The target is a winged helix-turn-helix transcriptional regulator from Candidatus Thermoplasmatota.

Target sequence: MRISARSKVGRILKAIQDNYPISVSELSKLLGMGERELKSILNELEKRGIIGLDVLPDKAYPRILVPLSFYEASEEQRRFVKRRKRKKVRELPGYL

Starting nanobody (VHH), numbered sequentially along the chain: QVQLQESGGGLVQPGGSLTLSCAASGYTYGIWYMGWFRQAPGKENEGVAAIFTKNGKTTYADSVKGRFTISRDNAKDTVYLRMNSLKPEDTAIYYCASSASYGGSPYYEKYWGQGTQVTVSS

Backbone model:
């Protein structure tokens, strides 16, 4: 799956990859995102098979189930910033 | 395929101790976490303890905190659950669970053992 590191979903997935094992509540704090909104997005990603949620004794922990490829902001950002206002969602390749 | 084998269950008196072990075997490139779940008669399955292999972080159910200790032998893909101050409420089938990658895939699968009975009774 290719995804922009600057997108909302990209930031969530990047934070999971970089900080695992991280709970949903810890991830909410790290991203500055409300838990209800984060859980809604994580549930959608789970339905798509992109993540799994491990319900462990204390908390739920998201786990990435697919290969991820993030594209960075240097040259690609200049082109994507010009186009991305209209294409951001359509440029999430590697849907399962 | 990953196989999980529990051992160490049995009958003990209240206040007694047991140590459960779970050995992972079969073909695996990595284990993400290992842990213990239990199911008592007439109750739902509940998490007991888990340990993450990346950083050794441990988690415990509130009901066992301070009495149970999970540990891992990194060299052997084996986890232990040391259970002290056992109570009748701890009576259950204890299942080992793991999340591991198979065949070099980035995908992780969840695996369960057969269970081992722990009975705490006078």
């Amino acid at each position: 799956m290719r995804i922009s590191a600057r997108s909302k979903v990209g930031r969530i997935l990047k934070a999971i990859q970089d900080n695992y094992p991280i709970s949903v509540s810890e991830l909410s704090k790290l991203l500055g995102m409300g838990e209800r909104e984060l859980k809604s997005i994580l549930n959608e990603l789970e339905k798509r098979g992109i993540i799994g949620l491990d319900v462990l004794p204390d908390k739920a922990y998201p786990r990435i189930l697919v290969p991820l490829s993030f594209y960075e902001a240097s040259e690609e950002q200049r082109r994507f910033v010009k186009r991305r206002k209209r294409k951001k969602v359509r440029e999430l390749p590697g849907y399962l | 395929q990953v196989q999980l084998q529990e051992s160490g269950g049995g009958l003990v008196q209240p206040g007694g101790s047991l140590t459960l072990s779970c050995a992972a075997s079969g073909y695996t490139y990595g284990i993400w976490y290992m842990g213990w779940f239990r199911q008592a008669p007439g109750k739902e399955n509940e998490g007991v303890a888990a340990i993450f292999t990346k950083n050794g972080k441990t988690t415990y159910a509130d009901s066992v905190k301070g009495r149970f200790t999970i540990s891992r032998d990194n060299a052997k893909d084996t986890v232990y659950l040391r259970m002290n101050s056992l109570k009748p409420e701890d009576t259950a089938i204890y299942y080992c669970a793991s999340s591991a990658s198979y065949g070099g895939s980035p995908y992780y699968e969840k695996y369960w053992g057969q269970g081992t009975q722990v009975t705490v009774s006078s």

All structures and binding effects described here, however plausible, are computed rather than measured.

## Trial 1: W32Y+Y108S

The predicted effect of W32Y+Y108S on binding is positive relative to the starting design, which is the initial template. In CDR1, Y32 lies against target Y20 and R63, as the tryptophan does. In CDR3, S108 keeps the backbone hydrogen bond to target R63 and replaces ring packing with a side-chain hydrogen bond. Binder T59 also gains contact with target Y61. A small hydroxyl group may suit the arginine, but neither edit is tested alone. Both enter the template.

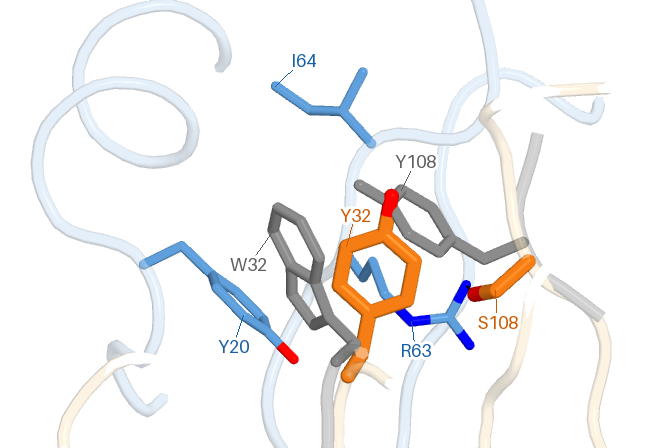
W32Y+Y108S beside target Y20, R63 and I64, with old side chains in gray, new ones in orange and target residues in blue. Each close-up shows one of several predicted models, with close polar atoms joined by dashes; the text counts only contacts that most of the models share.

## Trial 2: Y33T

Y33T is expected to weaken the complex relative to the template. The CDR1 tyrosine rests against target D54 and L56, whereas threonine only grazes target Y20 and D54. Binder Y32 also loses contact with target Y20, and binder K57 loses its salt bridge to target E26. Threonine is probably too short to cover the surface beneath the ring. The template keeps Y33.

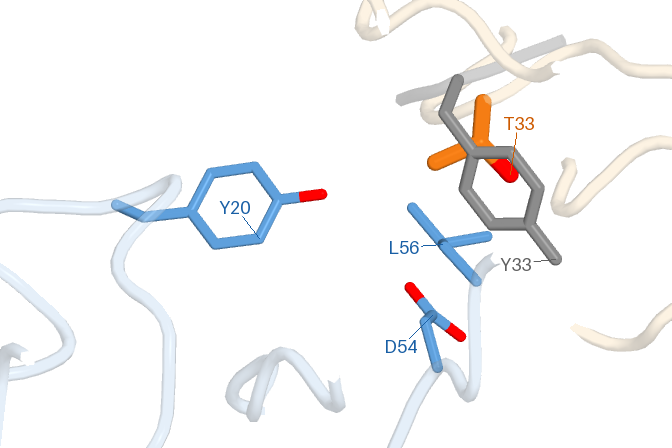
Y33T with target Y20, D54 and L56.

## Trial 3: T53V+T59R

Variant T53V+T59R has lower predicted affinity than the template. In CDR2, position 53 makes no lasting target contact as either residue. R59 adds a salt bridge to target D58 and hydrogen-bonds to target Y61, both of which T59 simply leans against. However, binder K57 loses its salt bridge to target E26 and its packing against target Y61, suggesting that a second long cation unsettles it. Neither edit is kept.

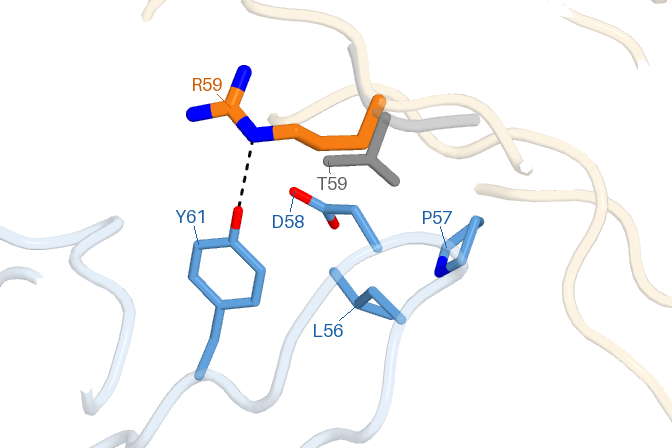
T59R with target L56, P57, D58 and Y61.

## Trial 4: T59R+S99V

The T59R+S99V change seems to hurt modelled binding. R59 hydrogen-bonds to target Y61 but here loses contact with target D58. In CDR3, V99 trades the serine's hydrogen bond to target R63 for packing. Binder Y33 gains a hydrogen bond to target D54, while binder Y32, F52 and N55 lose contact with target R63, Y20 and P21, respectively. These losses may outweigh the gain, and either edit could cause them. The template is unchanged.

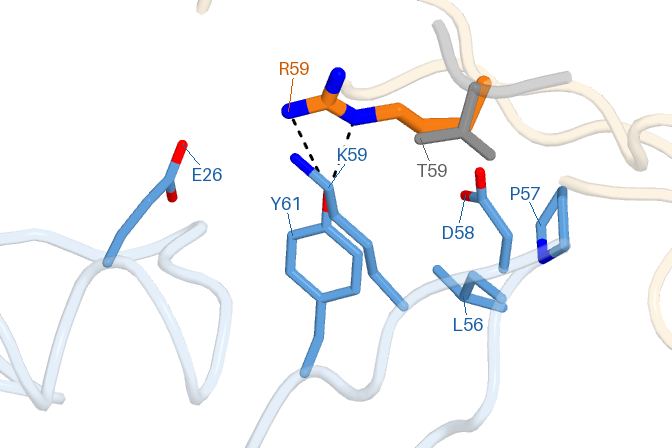
T59R among target E26, L56, P57, D58, K59 and Y61.

## Trial 5: S99A

The binder with S99A is predicted to bind more avidly than the template. Alanine gives up the hydrogen bond to target R63 and sits against that residue instead. Binder Y33 gains a hydrogen bond to target D54, and binder Y32 reaches target P93 and G94. A methyl group plausibly fits beside the arginine while letting CDR1 settle onto the target. S99A joins the template.

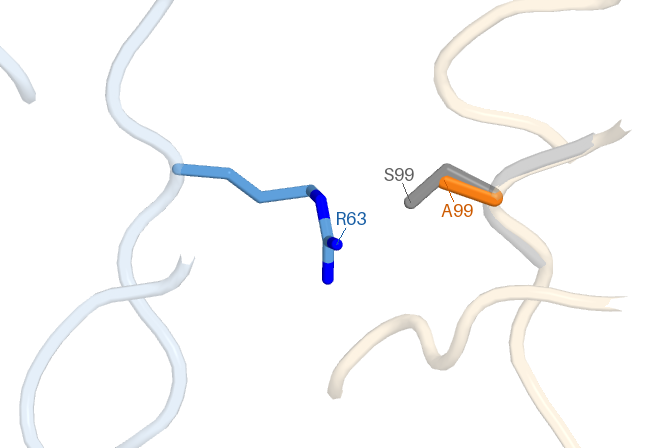
S99A beside target R63, with the old binder laid onto the new pose.

## Trial 6: Y107I+S108E

The computed effect of Y107I+S108E on binding is negative. In the template, Y107 covers a nonpolar patch of target L65, V66, P67 and L92, and binder S108 hydrogen-bonds to target R63 through backbone and side chain. Neither replacement holds a stable contact, even though glutamate could in principle pair with arginine. This stretch of CDR3 appears to disengage, and both edits are dropped.

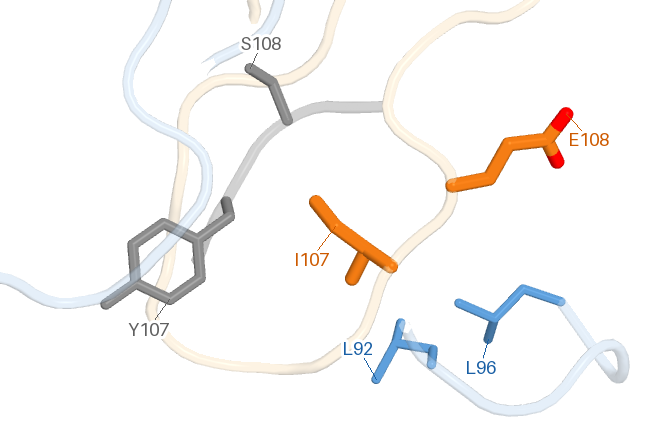
Y107I+S108E with target L92 and L96, the old binder being overlaid on the new pose.

## Trial 7: Y102S+Y107R

Y102S+Y107R is expected to strengthen the complex. CDR3 position 102 has no persistent target contact before or after. R107 retains only target L65 from the nonpolar patch but hydrogen-bonds to the backbone of target G49, while binder S108 loses its backbone bond to target R63. Arginine's reach to a backbone acceptor may repay the lost packing, although an indirect contribution from S102 is possible. Both edits enter the template.

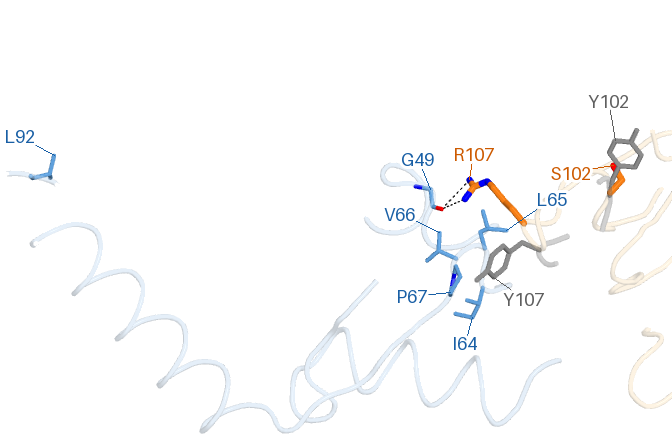
Y102S+Y107R with target G49, I64, L65, V66, P67 and L92.

## Trial 8: S108I+K110Y

Variant S108I+K110Y has much lower predicted affinity than the template. I108 touches target R63 but lacks the serine's hydrogen bond. Y110 bonds to target D54, which the CDR3 lysine only skims. Binder T59 gains contacts, but binder Y32 and A50 part from target Y20 and P57, respectively, and binder K57 loses its hydrogen bond to target Y61. The added bulk may shift the other loops. Neither edit is kept.

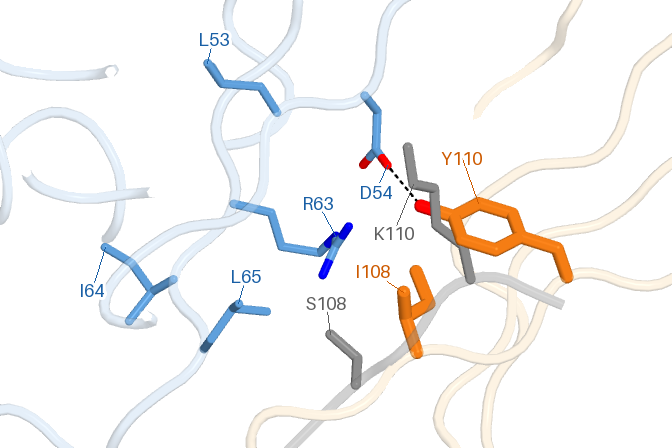
S108I+K110Y with target L53, D54, R63, I64 and L65.

## Trial 9: Y33D

The Y33D change seems to hurt modelled binding severely. Y33 hydrogen-bonds to target D54 and lies across it and target L56. With aspartate, the binder cannot be placed reliably, so its contacts are unknown. Removing the ring and bringing a negative charge near target D54 is a likely cause. The template keeps Y33.

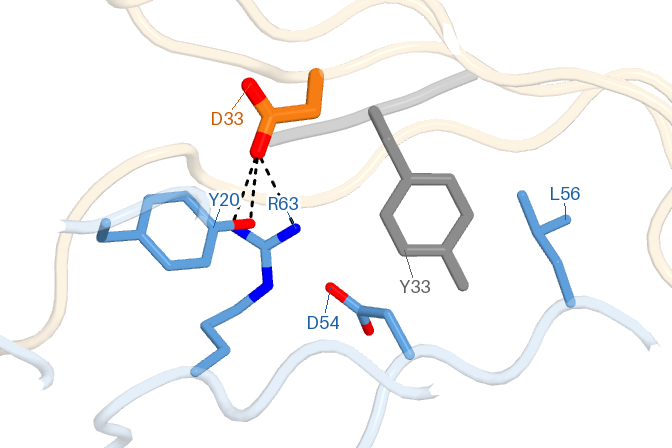
Y33D with target Y20, D54, L56 and R63.

## Trial 10: K54S

The binder with K54S is predicted to bind about as avidly as the template. The CDR2 lysine donates a hydrogen bond to the backbone of target Y20, whereas serine only brushes target Y20 and P21. That bond apparently adds little, perhaps because water serves a flexible lysine equally well. With no clear gain, K54 stays.

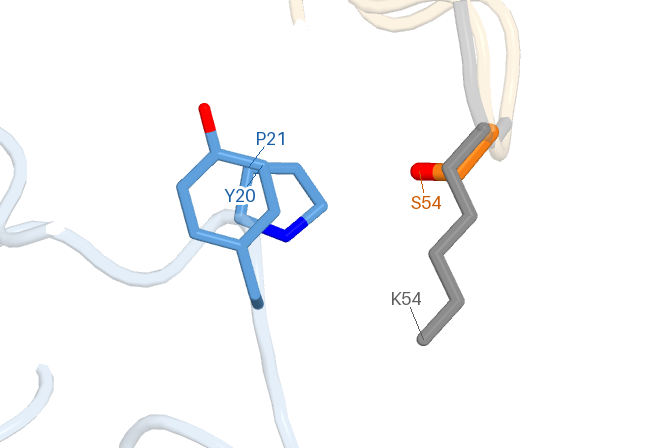
K54S beside target Y20 and P21.

## Trial 11: N55F+A99H

The predicted effect of N55F+A99H on binding is strongly negative. In CDR2, N55 rests on target P21, but F55 makes only glancing contact. H99 hydrogen-bonds to target R63. Binder K54 and K57 gain contacts around target P21, yet binder Y33 loses its bond to target D54, and binder Y32 and A50 lose some packing. Histidine may crowd the space that alanine fits, though its effect is not isolated. The template is unchanged.

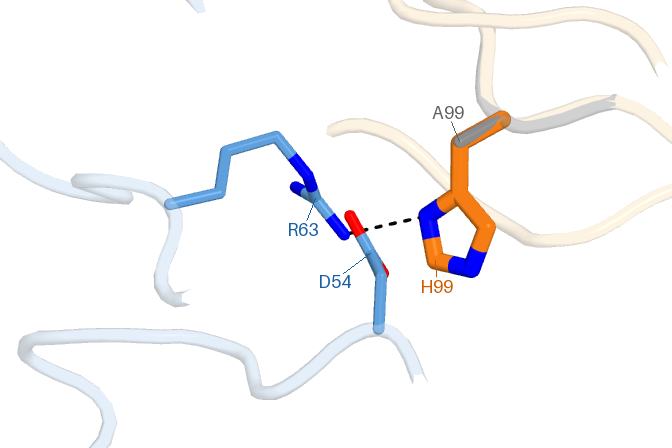
A99H with target D54 and R63, the old binder being laid onto the new pose.

## Trial 12: F52W+K110W

F52W+K110W is expected to weaken the complex greatly. In CDR2, W52 keeps the phenylalanine's contacts with target Y20, P21, L56 and Y61 and adds a hydrogen bond to target Y20. W110 lies against target D54 and bonds to it. However, binder A50 leaves target L56 and P57, and binder K57 loses its salt bridge to target E26. The larger rings may prop the surfaces apart. Both edits are dropped.

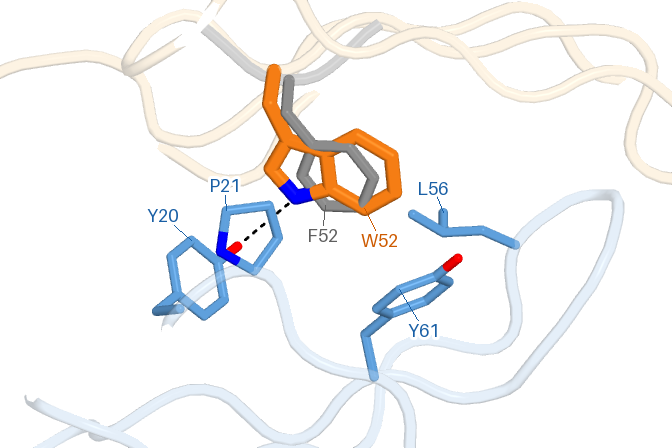
F52W among target Y20, P21, L56 and Y61.

## Trial 13: Y32T+R107I

Variant Y32T+R107I has far lower computed affinity than the template. T32 still meets target Y20 but no longer reaches target R63. I107 covers target L65, V66 and P67 without the hydrogen bond to target G49, and binder S108 regains its backbone bond to target R63. The lost reach at either edited position could explain the decline. The template keeps Y32 and R107.

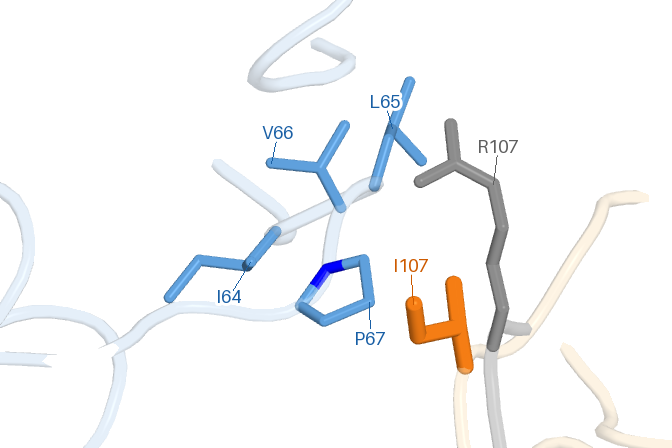
R107I with target I64, L65, V66 and P67, the old binder being overlaid on the new pose.

## Trial 14: A99N

The A99N change seems to hurt predicted binding badly. Asparagine hydrogen-bonds to target D54 and R63, where alanine merely abuts the arginine. Meanwhile, binder Y33 loses its own bond to target D54, binder K57 loses its bond to target Y61, and binder Y32 leaves target Y20. The amide may compete with binder Y33 and crowd its neighbors, so that the new bonds cost more than they return. A99 stays.

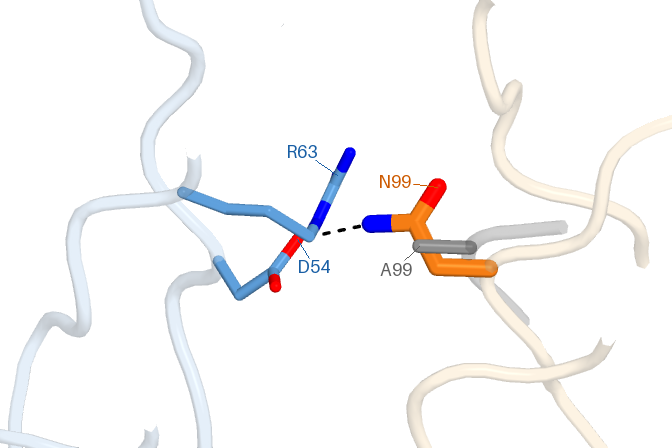
A99N beside target D54 and R63.

## Trial 15: Y33D+F52V

The binder with Y33D+F52V is predicted to bind far less avidly than the template. Both edits remove rings that contact target L56, and no dependable binding arrangement emerges. Y33D alone already has a large adverse effect, so the result says little about valine at position 52. Neither edit is kept.

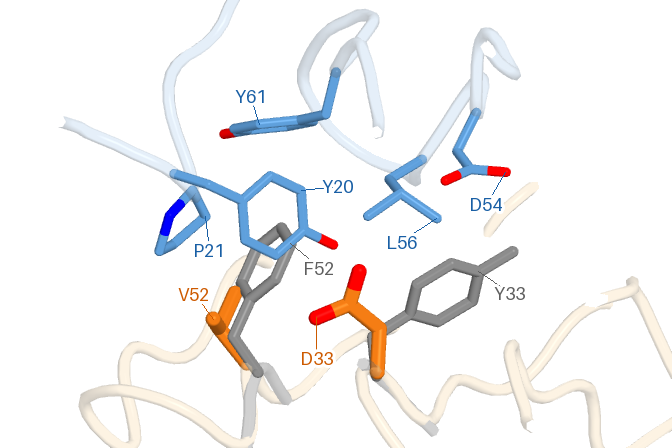
Y33D+F52V laid onto the earlier design's pose, with target Y20, P21, D54, L56 and Y61.

## Trial 16: F52M+E109Y

The modelled effect of F52M+E109Y on binding is strongly negative. In the template, F52 nestles among target Y20, P21, L56 and Y61, while E109 in CDR3 only skirts target R63. The variant's placement is too uncertain for contacts to explain the result. Flexible methionine may replace the ring poorly, or the lost charge may matter. The template is unchanged.

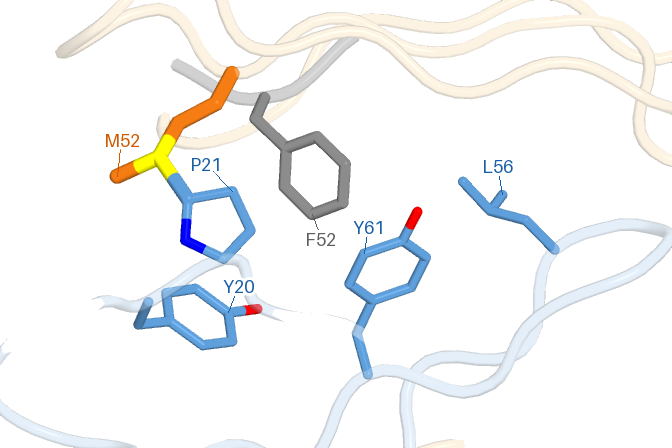
F52M with target Y20, P21, L56 and Y61.

## Trial 17: Y33F+S108A

Y33F+S108A is expected to weaken the complex. Each edit removes a hydroxyl group. F33 still lies against target D54 and L56 but cannot hydrogen-bond to the aspartate, and A108 bonds to target R63 through its backbone instead of its side chain. At least one hydroxyl therefore seems useful, and the template keeps both.

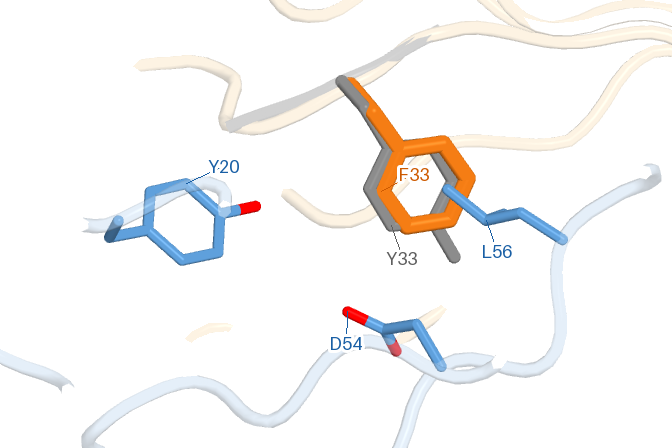
Y33F with target Y20, D54 and L56.

## Trial 18: Y33F+R107Y

Variant Y33F+R107Y has lower predicted affinity than the template. F33 again keeps its packing and loses the bond to target D54. Restoring Y107 exchanges the bond to target G49 for wider contact across target L65, V66 and P67. The decline shared by both F33 variants is consistent with a role for the Y33 hydroxyl, though neither isolates it. Both edits are dropped.

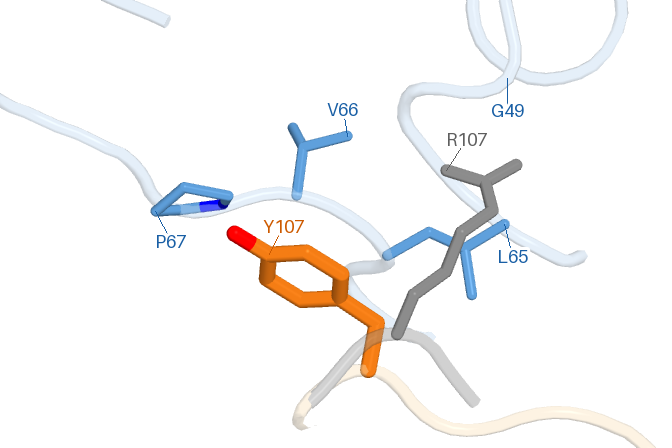
R107Y with target G49, L65, V66 and P67.

## Final design

The best design is the template from trial 7, carrying W32Y+S99A+Y102S+Y107R+Y108S. It is predicted to bind far better than the starting nanobody, and its interface is modelled with confidence.

Final sequence: QVQLQESGGGLVQPGGSLTLSCAASGYTYGIYYMGWFRQAPGKENEGVAAIFTKNGKTTYADSVKGRFTISRDNAKDTVYLRMNSLKPEDTAIYYCASAASSGGSPRSEKYWGQGTQVTVSS

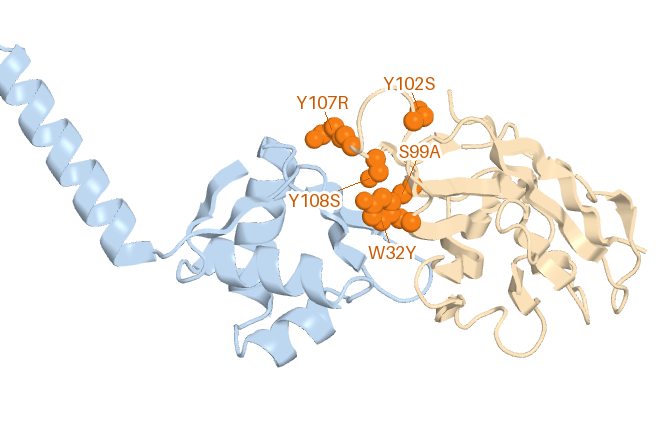
The whole final complex, with the target in pale blue, the binder in pale orange and side chains that differ from the start as orange spheres.

## What the target wants

The predictions favor an aromatic core in the binder: Y32 against target Y20 and R63, Y33 across target D54 and L56 with its hydroxyl bonded to the aspartate, and F52 among target Y20, P21, L56 and Y61. Binder A50, N55 and T59 add packing, and binder K57 pairs with target E26. Binder position 54 tolerates serine.

In CDR3, they favor small residues beside target R63, namely alanine at 99 and serine at 108, along with an arginine at 107 that reaches the backbone of target G49. Of these, only the alanine's benefit is isolated.

They disfavor short or acidic residues at binder position 33 and larger polar residues at 99. Less certainly, because the edits come in pairs, they disfavor replacing F52, arginine at 59 and large aromatics at 110. New hydrogen bonds often fail to improve predicted binding when established contacts are lost elsewhere.